# Designing a nanobody against HypA

The target is the hydrogenase maturation factor HypA from Mycolicibacterium parafortuitum.

Target sequence: MHEMAITLSVVDAVCEHAAGRRVHEVRLEVGALCAVVPDSMQFCFELATEGTAAAGARLDIDVRPGTGHCRTCGDDFVLADLILLCRCGSADIEVTAGRDILIRSMEVS

Starting nanobody, numbered sequentially along its chain: QVQLVESGGGLVQVGGSLRLSCVVSGSISTLFNVGWYRQAPGKRREMVADINIVYSTNYAGSVKGRFTISRDNAKKTSYLQMNNVKPEDTGVYYCRLLVFGEYWGQGTQVTVSS

Computed backbone of the complex, before any changes:
């Protein structure tokens, strides 16, 4: 359960950052190239937050597009999927965005 | 607070090997995205390798097949194994961590000599 492992890591980080405060909302950026299903993360988050300072908190997932840089022709482009191919025909692509999971912000009280 | 400390740099002969370590300390429970960057004198800092939370790896074309990035989450450590080094690999190597924001280490010098 790929999403549950990621979600447990997110909840750990959120609760540690909250430092005893109650967490009401978490805003998460998820790179499109991480192959994460947002609905699955929502389900995992509900389960993972039970008994923590983040119980009942809203999870807002912003899926960020991938971007790549072709090392052959120097073109920069949006990666619409996991196929790393430049329009010049090269597969020598540096992925410059869309591979990260980042906790953008959270609301606490 | 989060602190990144690189180690393992030094002098290495062309064709040799070197292993860099980046130890993350402070109040952080899990490594998310960890990367290695390098900067030669007079050049821009460039990505060398990174590994994300799902263990997907990405490499600069110039190091692919020669360098291997790995992570040990229990030790909060990332490694960069540098094999078959070339003079072009000379530079300061920086560890980067992305979680709530971007964190950088102070760097470790790698010098490739013939």

All structures, and all verdicts on whether binding rises, falls or holds, are computed rather than measured.

## 1. What does I to L at binder position 53 do?

Predicted affinity is about the same, so the starting design stays. In CDR2, I53 rests against target I101, and leucine keeps that contact while reaching target S9. Elsewhere, binder F100 gains target M106, but binder N58 loses its hydrogen bond to the backbone of target V95. These small changes may cancel.

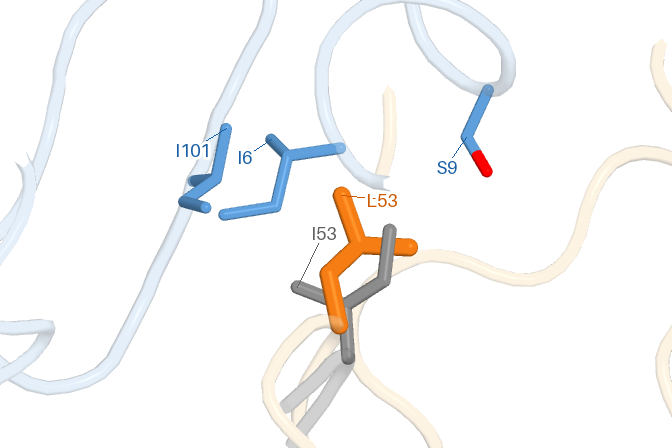
I to L at position 53, with the old side chain gray, the new one orange, and target I6, S9 and I101 blue. The close-ups each come from a single predicted structure, whose polar contacts are dashed; a bond that most other predictions lack is treated as absent in the text.

## 2. How does S to E at position 56 fare?

The variant underperforms in silico and is dropped. S56, in CDR2, hydrogen-bonds to target R99 through both backbone and side chain. Glutamate could in principle pair with that arginine, yet it only grazes it. Binder T30 and Y59 also lose their contacts with target S9 and R71, respectively.

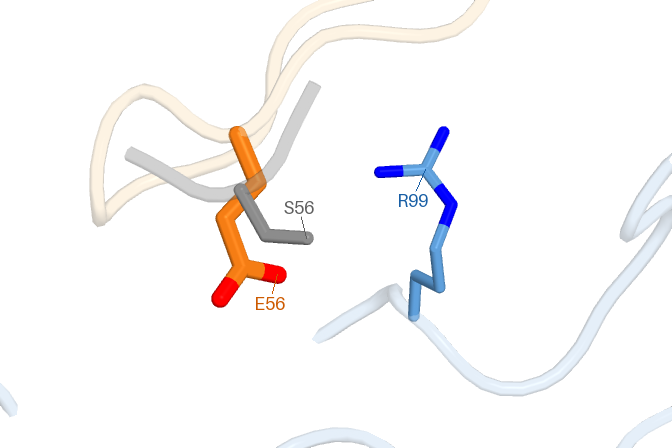
S to E at position 56, beside target R99.

## 3. What follows from L to F at position 98?

Predicted affinity decreases, and leucine stays. This CDR3 residue lies against target D100 and L102, whereas phenylalanine retains only L102. Despite new contacts elsewhere, the backbone hydrogen bond between binder V99 and target I103 disappears, suggesting that the rigid ring disturbs the neighboring main chain.

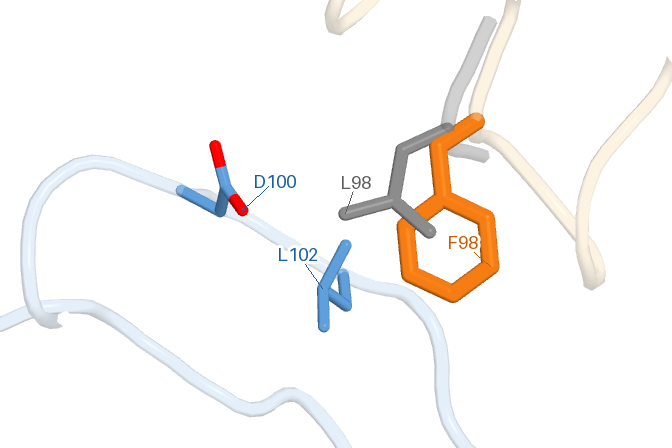
L to F at position 98, with target D100 and L102.

## 4. Does S to A at position 27 change anything?

The calculation finds little difference, and the replacement is not kept. Both serine and alanine at this CDR1 position merely brush target E16, so the hydroxyl probably contributes little.

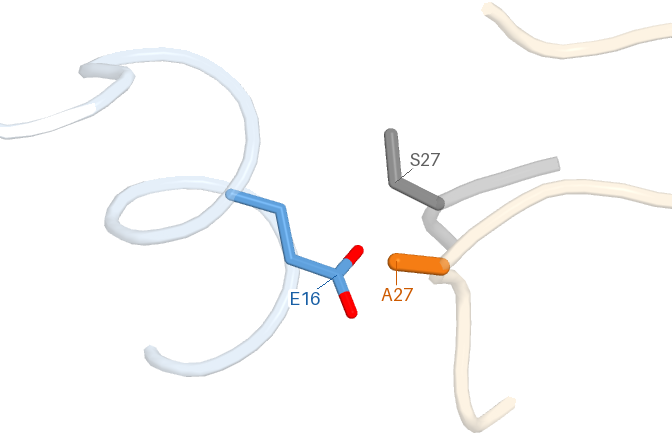
S to A at position 27 near target E16, with the old binder overlaid on the new pose.

## 5. What happens with S to G at position 56?

Predicted affinity increases, making this the best design so far. Glycine gives up serine's hydrogen bonds to target R99 and has no stable contact of its own here. Other contacts rearrange: a few are lost, while binder R44 meets target H69, binder N52 hydrogen-bonds to target D100, and binder I53 reaches target I6. Glycine's flexibility may let CDR2 settle more comfortably.

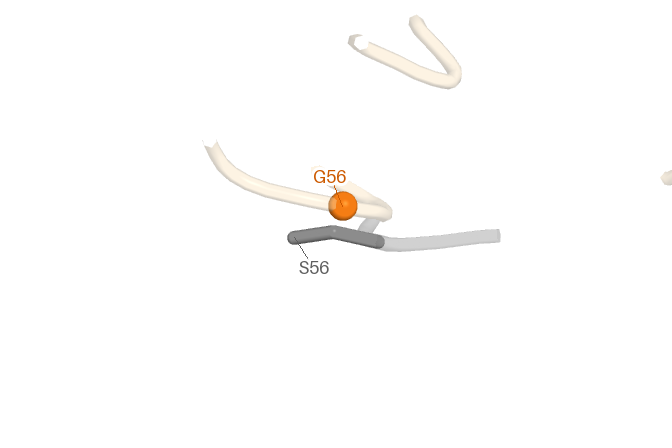
S to G at position 56, with the old binder overlaid on the new pose and no target residue near enough to draw.

## 6. How does F to M at position 32 compare?

Predicted affinity holds steady, and phenylalanine stays. In CDR1, F32 sits against S9, V10 and A13 on a target helix and I103 on a target strand. Methionine keeps only V10. The lost contacts do not explain the tie, though a flexible hydrophobic chain may fill enough of the same space.

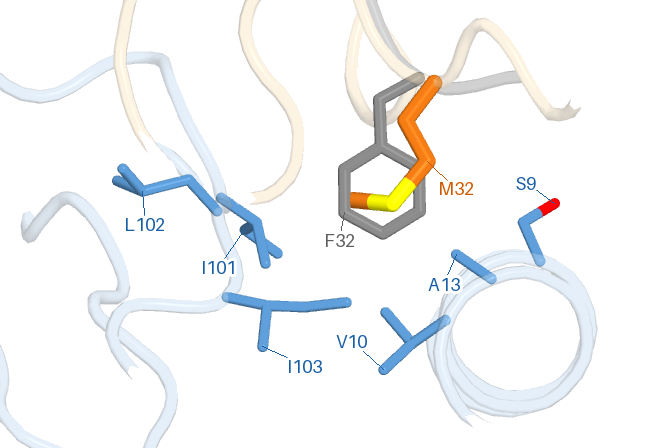
F to M at position 32, among target S9, V10, A13 and I103.

## 7. What comes of N to R at position 52, V to K at position 54 and Y to P at position 55?

The calculation strongly disfavors this variant, which is discarded. Beforehand, binder N52 hydrogen-bonds to target D100 and the R99 backbone, binder V54 touches target C34 and I101, and binder Y55 contacts target L33 and R99. The variant yields no reliable pose, so its contacts are unknown. Charge near a hydrophobic patch or a proline constraining CDR2 could be responsible, but no replacement can be singled out.

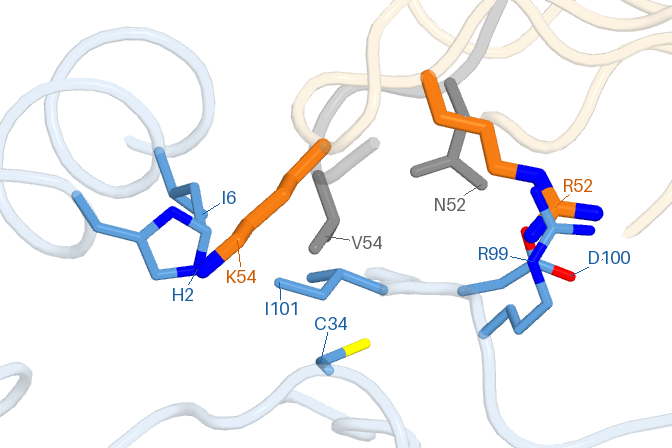
V to K at position 54 and N to R at position 52, overlaid on the earlier pose near target C34, R99, D100 and I101.

## 8. What does I to L at position 53 do now that G56 is present?

The result is again a computed tie, so isoleucine remains. Here I53 touches target I6 and S9, while leucine touches only I6, and binder N58 gains a hydrogen bond to target R99. The site appears to accept either aliphatic shape.

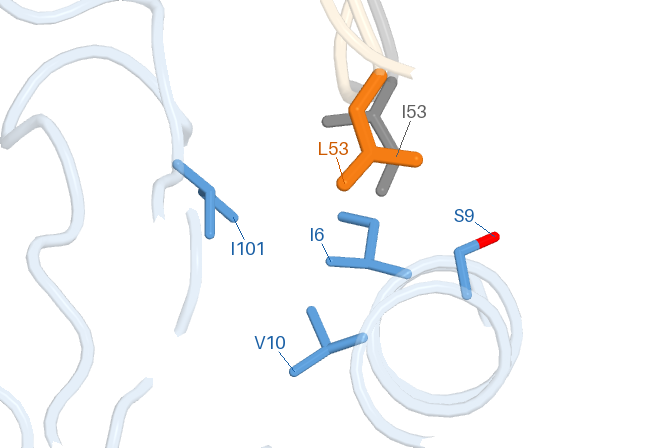
I to L at position 53, with target I6, S9, V10 and I101.

## 9. How do D to E at position 50, F to L at position 100 and G to W at position 101 fare together?

Predicted affinity decreases sharply, and none is kept. In the best design so far, F100 lies against target A13, H17 and I103. Binder D50 only skims target R99, as binder G101 does target L102 and I103. The variant cannot be placed with confidence. Losing the ring or crowding CDR3 with tryptophan might hurt, but the effects cannot be separated.

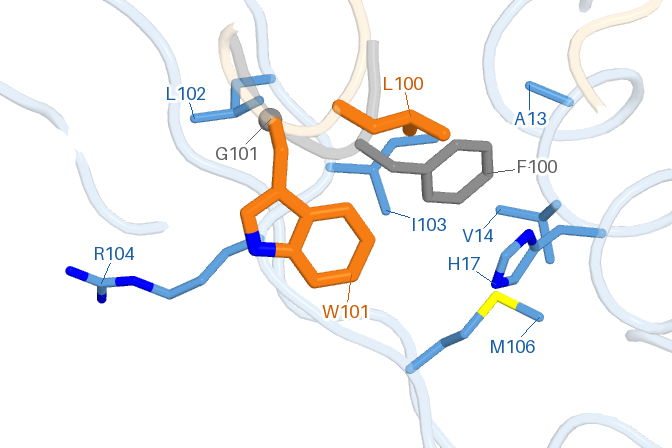
F to L at position 100 and G to W at position 101, overlaid on the earlier pose near target A13, H17, L102 and I103.

## 10. What is the effect of L to R at position 98?

This variant outperforms in silico and becomes the best design so far. Arginine preserves leucine's packing against target D100 and L102 and adds a salt bridge to D100, while binder N52 and R96 lose their polar links to that aspartate. Arginine seems suited to a spot where an acid sits near a hydrophobic residue, since it offers a charged tip on a nonpolar stem.

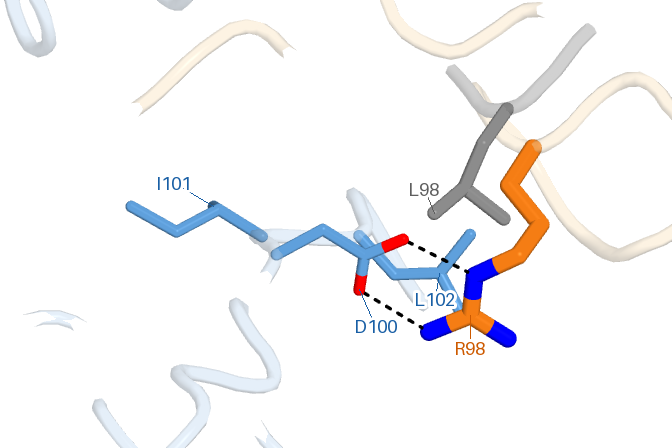
L to R at position 98, with target D100, I101 and L102.

## 11. What about F to K at position 100?

Predicted affinity falls steeply, so phenylalanine stays. Lysine still reaches target H17 and I103 but loses A13, and binder F32 also parts from target I103. New CDR1 contacts with target E16 and H17 do not compensate. This surface between helix and strand probably suits a broad nonpolar ring better than a thin charged chain.

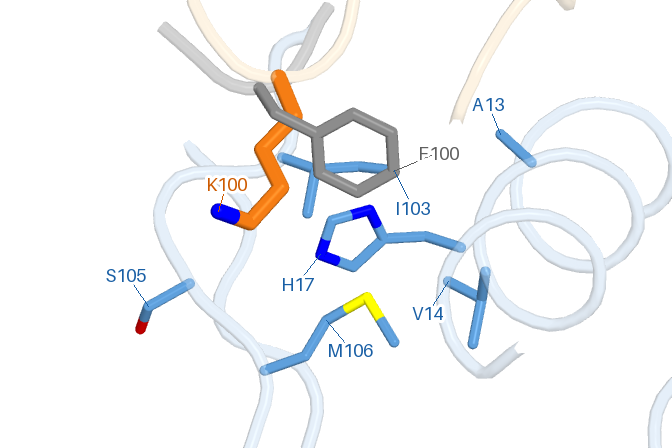
F to K at position 100, among target A13, H17 and I103.

## 12. What results from I to L at position 53, Y to G at position 55 and V to I at position 99?

The calculation favors the combination, which joins G56 and R98 in the best design so far. Binder residue 53 moves from target I6 to S9 and I101. Glycine gives up tyrosine's contacts with target L33, C34 and R99, while binder I99 preserves the backbone hydrogen bond to target I103.

Elsewhere, binder F32 gains target I101 and binder N52 settles against target R99, though binder R44 loses target H69 and E94. The loops may fit the central patch better, but no single replacement can take the credit.

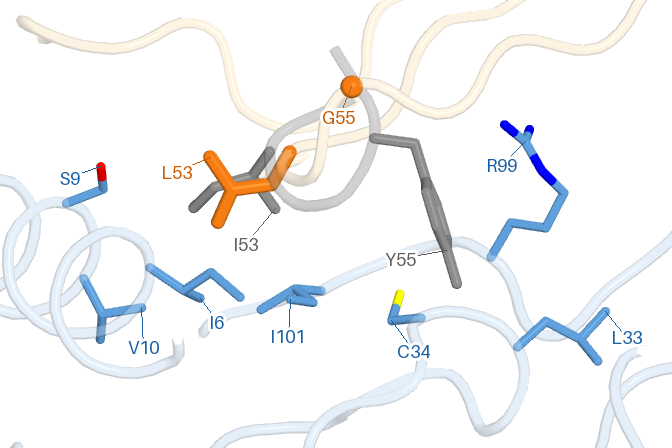
I to L at position 53 and Y to G at position 55, with target I6, S9, L33, C34, R99 and I101.

## 13. How does F to W at position 32 fare?

It underperforms in silico and is set aside. Tryptophan keeps phenylalanine's contacts with target S9, V10, A13, I101 and I103 and adds L102, so the contacts alone do not explain the decline. The larger ring may fit with some strain.

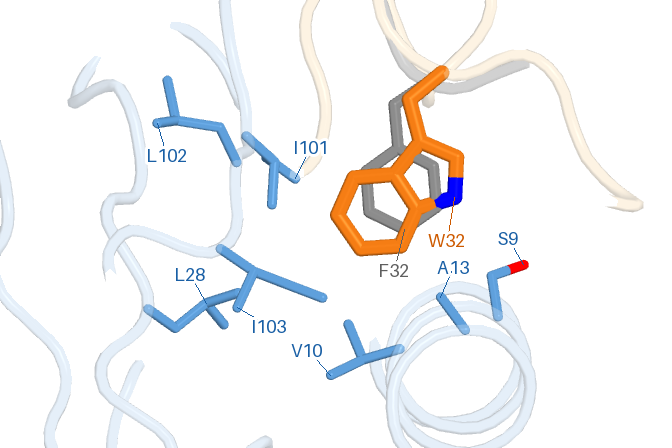
F to W at position 32, among target S9, V10, A13, I101, L102 and I103.

## 14. What does I to F at position 99 do?

Predicted affinity decreases, and isoleucine is retained. The backbone hydrogen bond to target I103 survives, but binder F32 loses target I101 and binder F100 loses target A13. An extra ring here may nudge those aromatic residues out of place.

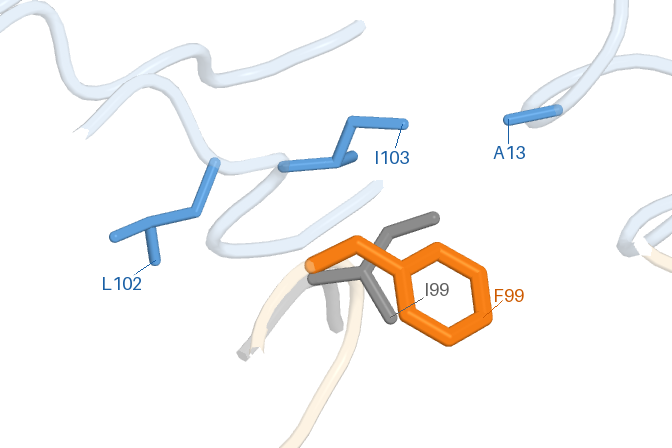
I to F at position 99, near target A13, L102 and I103.

## 15. What follows from F to S at position 32?

The replacement is heavily disfavored by the calculation and is dropped. Phenylalanine spans target S9, V10, A13, I101 and I103, whereas serine makes no lasting contact. A small polar side chain presumably leaves this largely hydrophobic hollow empty.

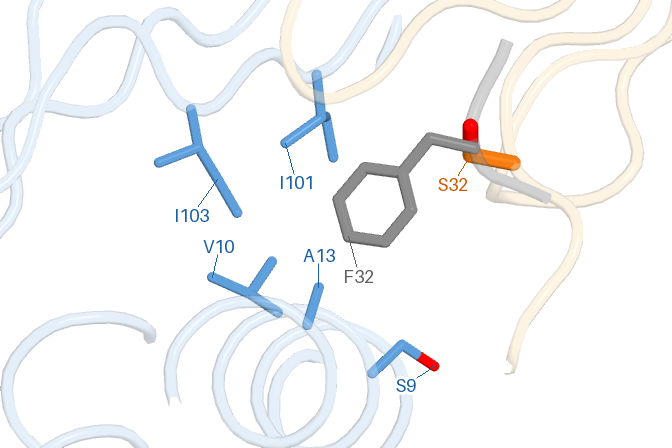
F to S at position 32, with target S9, V10, A13, I101 and I103.

## 16. How does N to H at position 58 compare?

Predicted affinity is essentially unchanged, so asparagine stays. Both residues at this CDR2 position hydrogen-bond to the backbone of target V95 and lean on target R99. Histidine adds packing against V95, with no evident benefit.

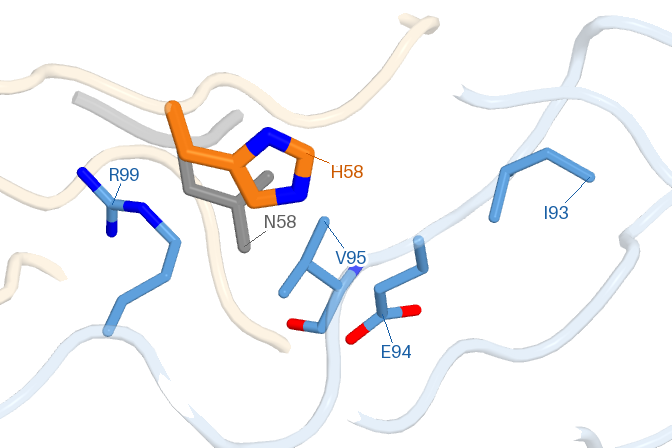
N to H at position 58, near target V95 and R99.

## 17. What happens with N to H at position 52, L to F at position 53 and R to K at position 98?

The variant underperforms by a wide margin in silico and is discarded. Binder H52 trades a hydrogen bond to the target R99 backbone for bonds to R99 and D100. Binder F53 leaves target S9, keeps I101, and adds I6, C34 and backbone-mediated bonds to R99 and D100.

However, binder K98 lacks arginine's salt bridge to target D100, and binder D50 loses its own to target R99. These losses may outweigh the gains, though the cause cannot be pinned on one replacement.

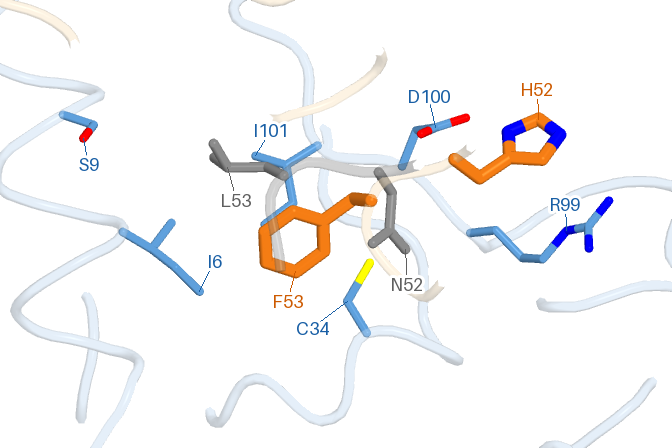
L to F at position 53 and N to H at position 52, with target I6, C34, R99, D100 and I101.

## 18. Does T to L at position 30 change anything?

Predicted affinity decreases greatly, and threonine stays. In CDR1, T30 hardly reaches target S9. Leucine makes fuller contact with it, but binder F32 loses target I101. The added bulk may unseat F32, although such modest contact changes do not fully explain so large a drop.

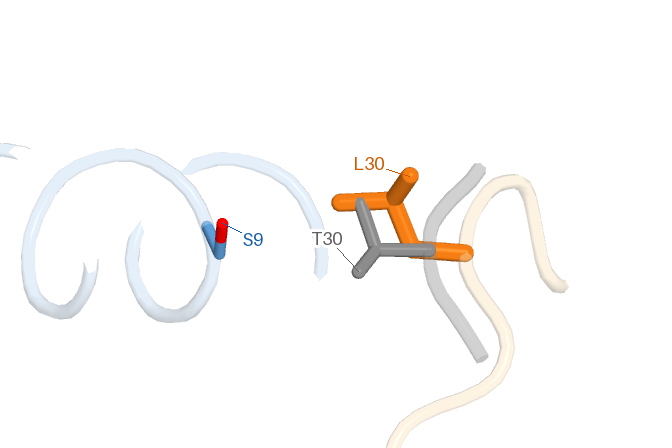
T to L at position 30, beside target S9.

## 19. What comes of F to N at position 32, G to D at position 56 and I to L at position 99?

The calculation strongly disfavors the set, and none is carried forward. Binder N32 retains only a glancing contact with target S9, and binder D56 loses the backbone hydrogen bond that glycine now makes to target R99. Binder L99 keeps its backbone bond to target I103 and adds packing there. The pose shifts, and binder D50 and N52 lose their bonds to target R99. Removing F32 is a plausible cause, given the serine result, but it is not isolated here.

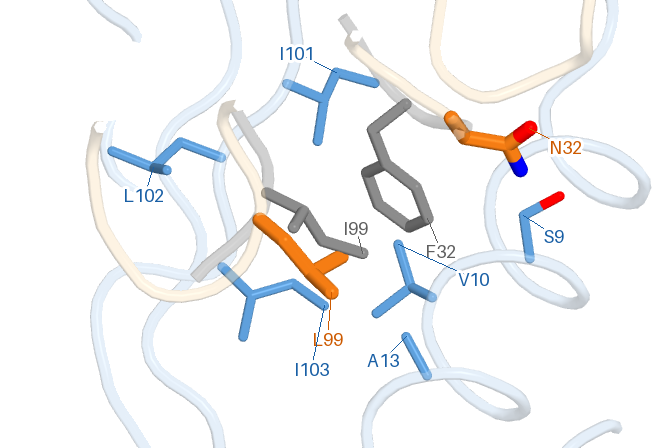
F to N at position 32 and I to L at position 99, with target S9, V10, A13, I101 and I103.

## Which design comes out best?

Variant 12 is the overall best, with predicted affinity far above that of the starting design. It carries I to L at position 53, Y to G at position 55, S to G at position 56, L to R at position 98 and V to I at position 99.

Final sequence: QVQLVESGGGLVQVGGSLRLSCVVSGSISTLFNVGWYRQAPGKRREMVADINLVGGTNYAGSVKGRFTISRDNAKKTSYLQMNNVKPEDTGVYYCRLRIFGEYWGQGTQVTVSS

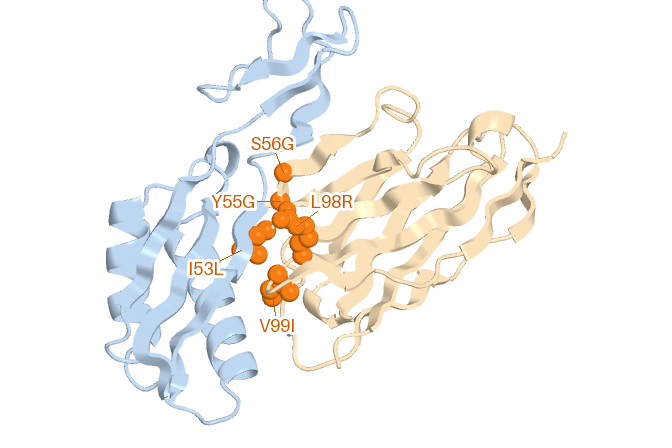
The final complex, with the target pale blue, the binder pale orange, and side chains that differ from the start as orange spheres.

## What does this target want from a binder?

The predictions favor hydrophobic side chains at binder positions 32 and 100, covering the target helix from S9 to H17 and the strand at I101 and I103. Phenylalanine suits both. At 32, methionine is tolerated, tryptophan is disfavored and serine much more so. At 100, lysine is strongly disfavored.

Beside that patch, the favored design pairs charges, binder R98 with target D100 and binder D50 with target R99. It also keeps a backbone hydrogen bond from binder position 99, where valine or isoleucine serves, to target I103. In CDR2, the calculation prefers glycine at 56 and accepts isoleucine or leucine at 53 and asparagine or histidine at 58. Glycine at 55 is supported only as part of a combination.

The predictions argue against phenylalanine at binder positions 98 and 99, leucine at 30 and glutamate at 56. More broadly, they tend to disfavor added bulk that disturbs the aromatic packing, the backbone pairing or the salt bridges, even when it brings new contacts.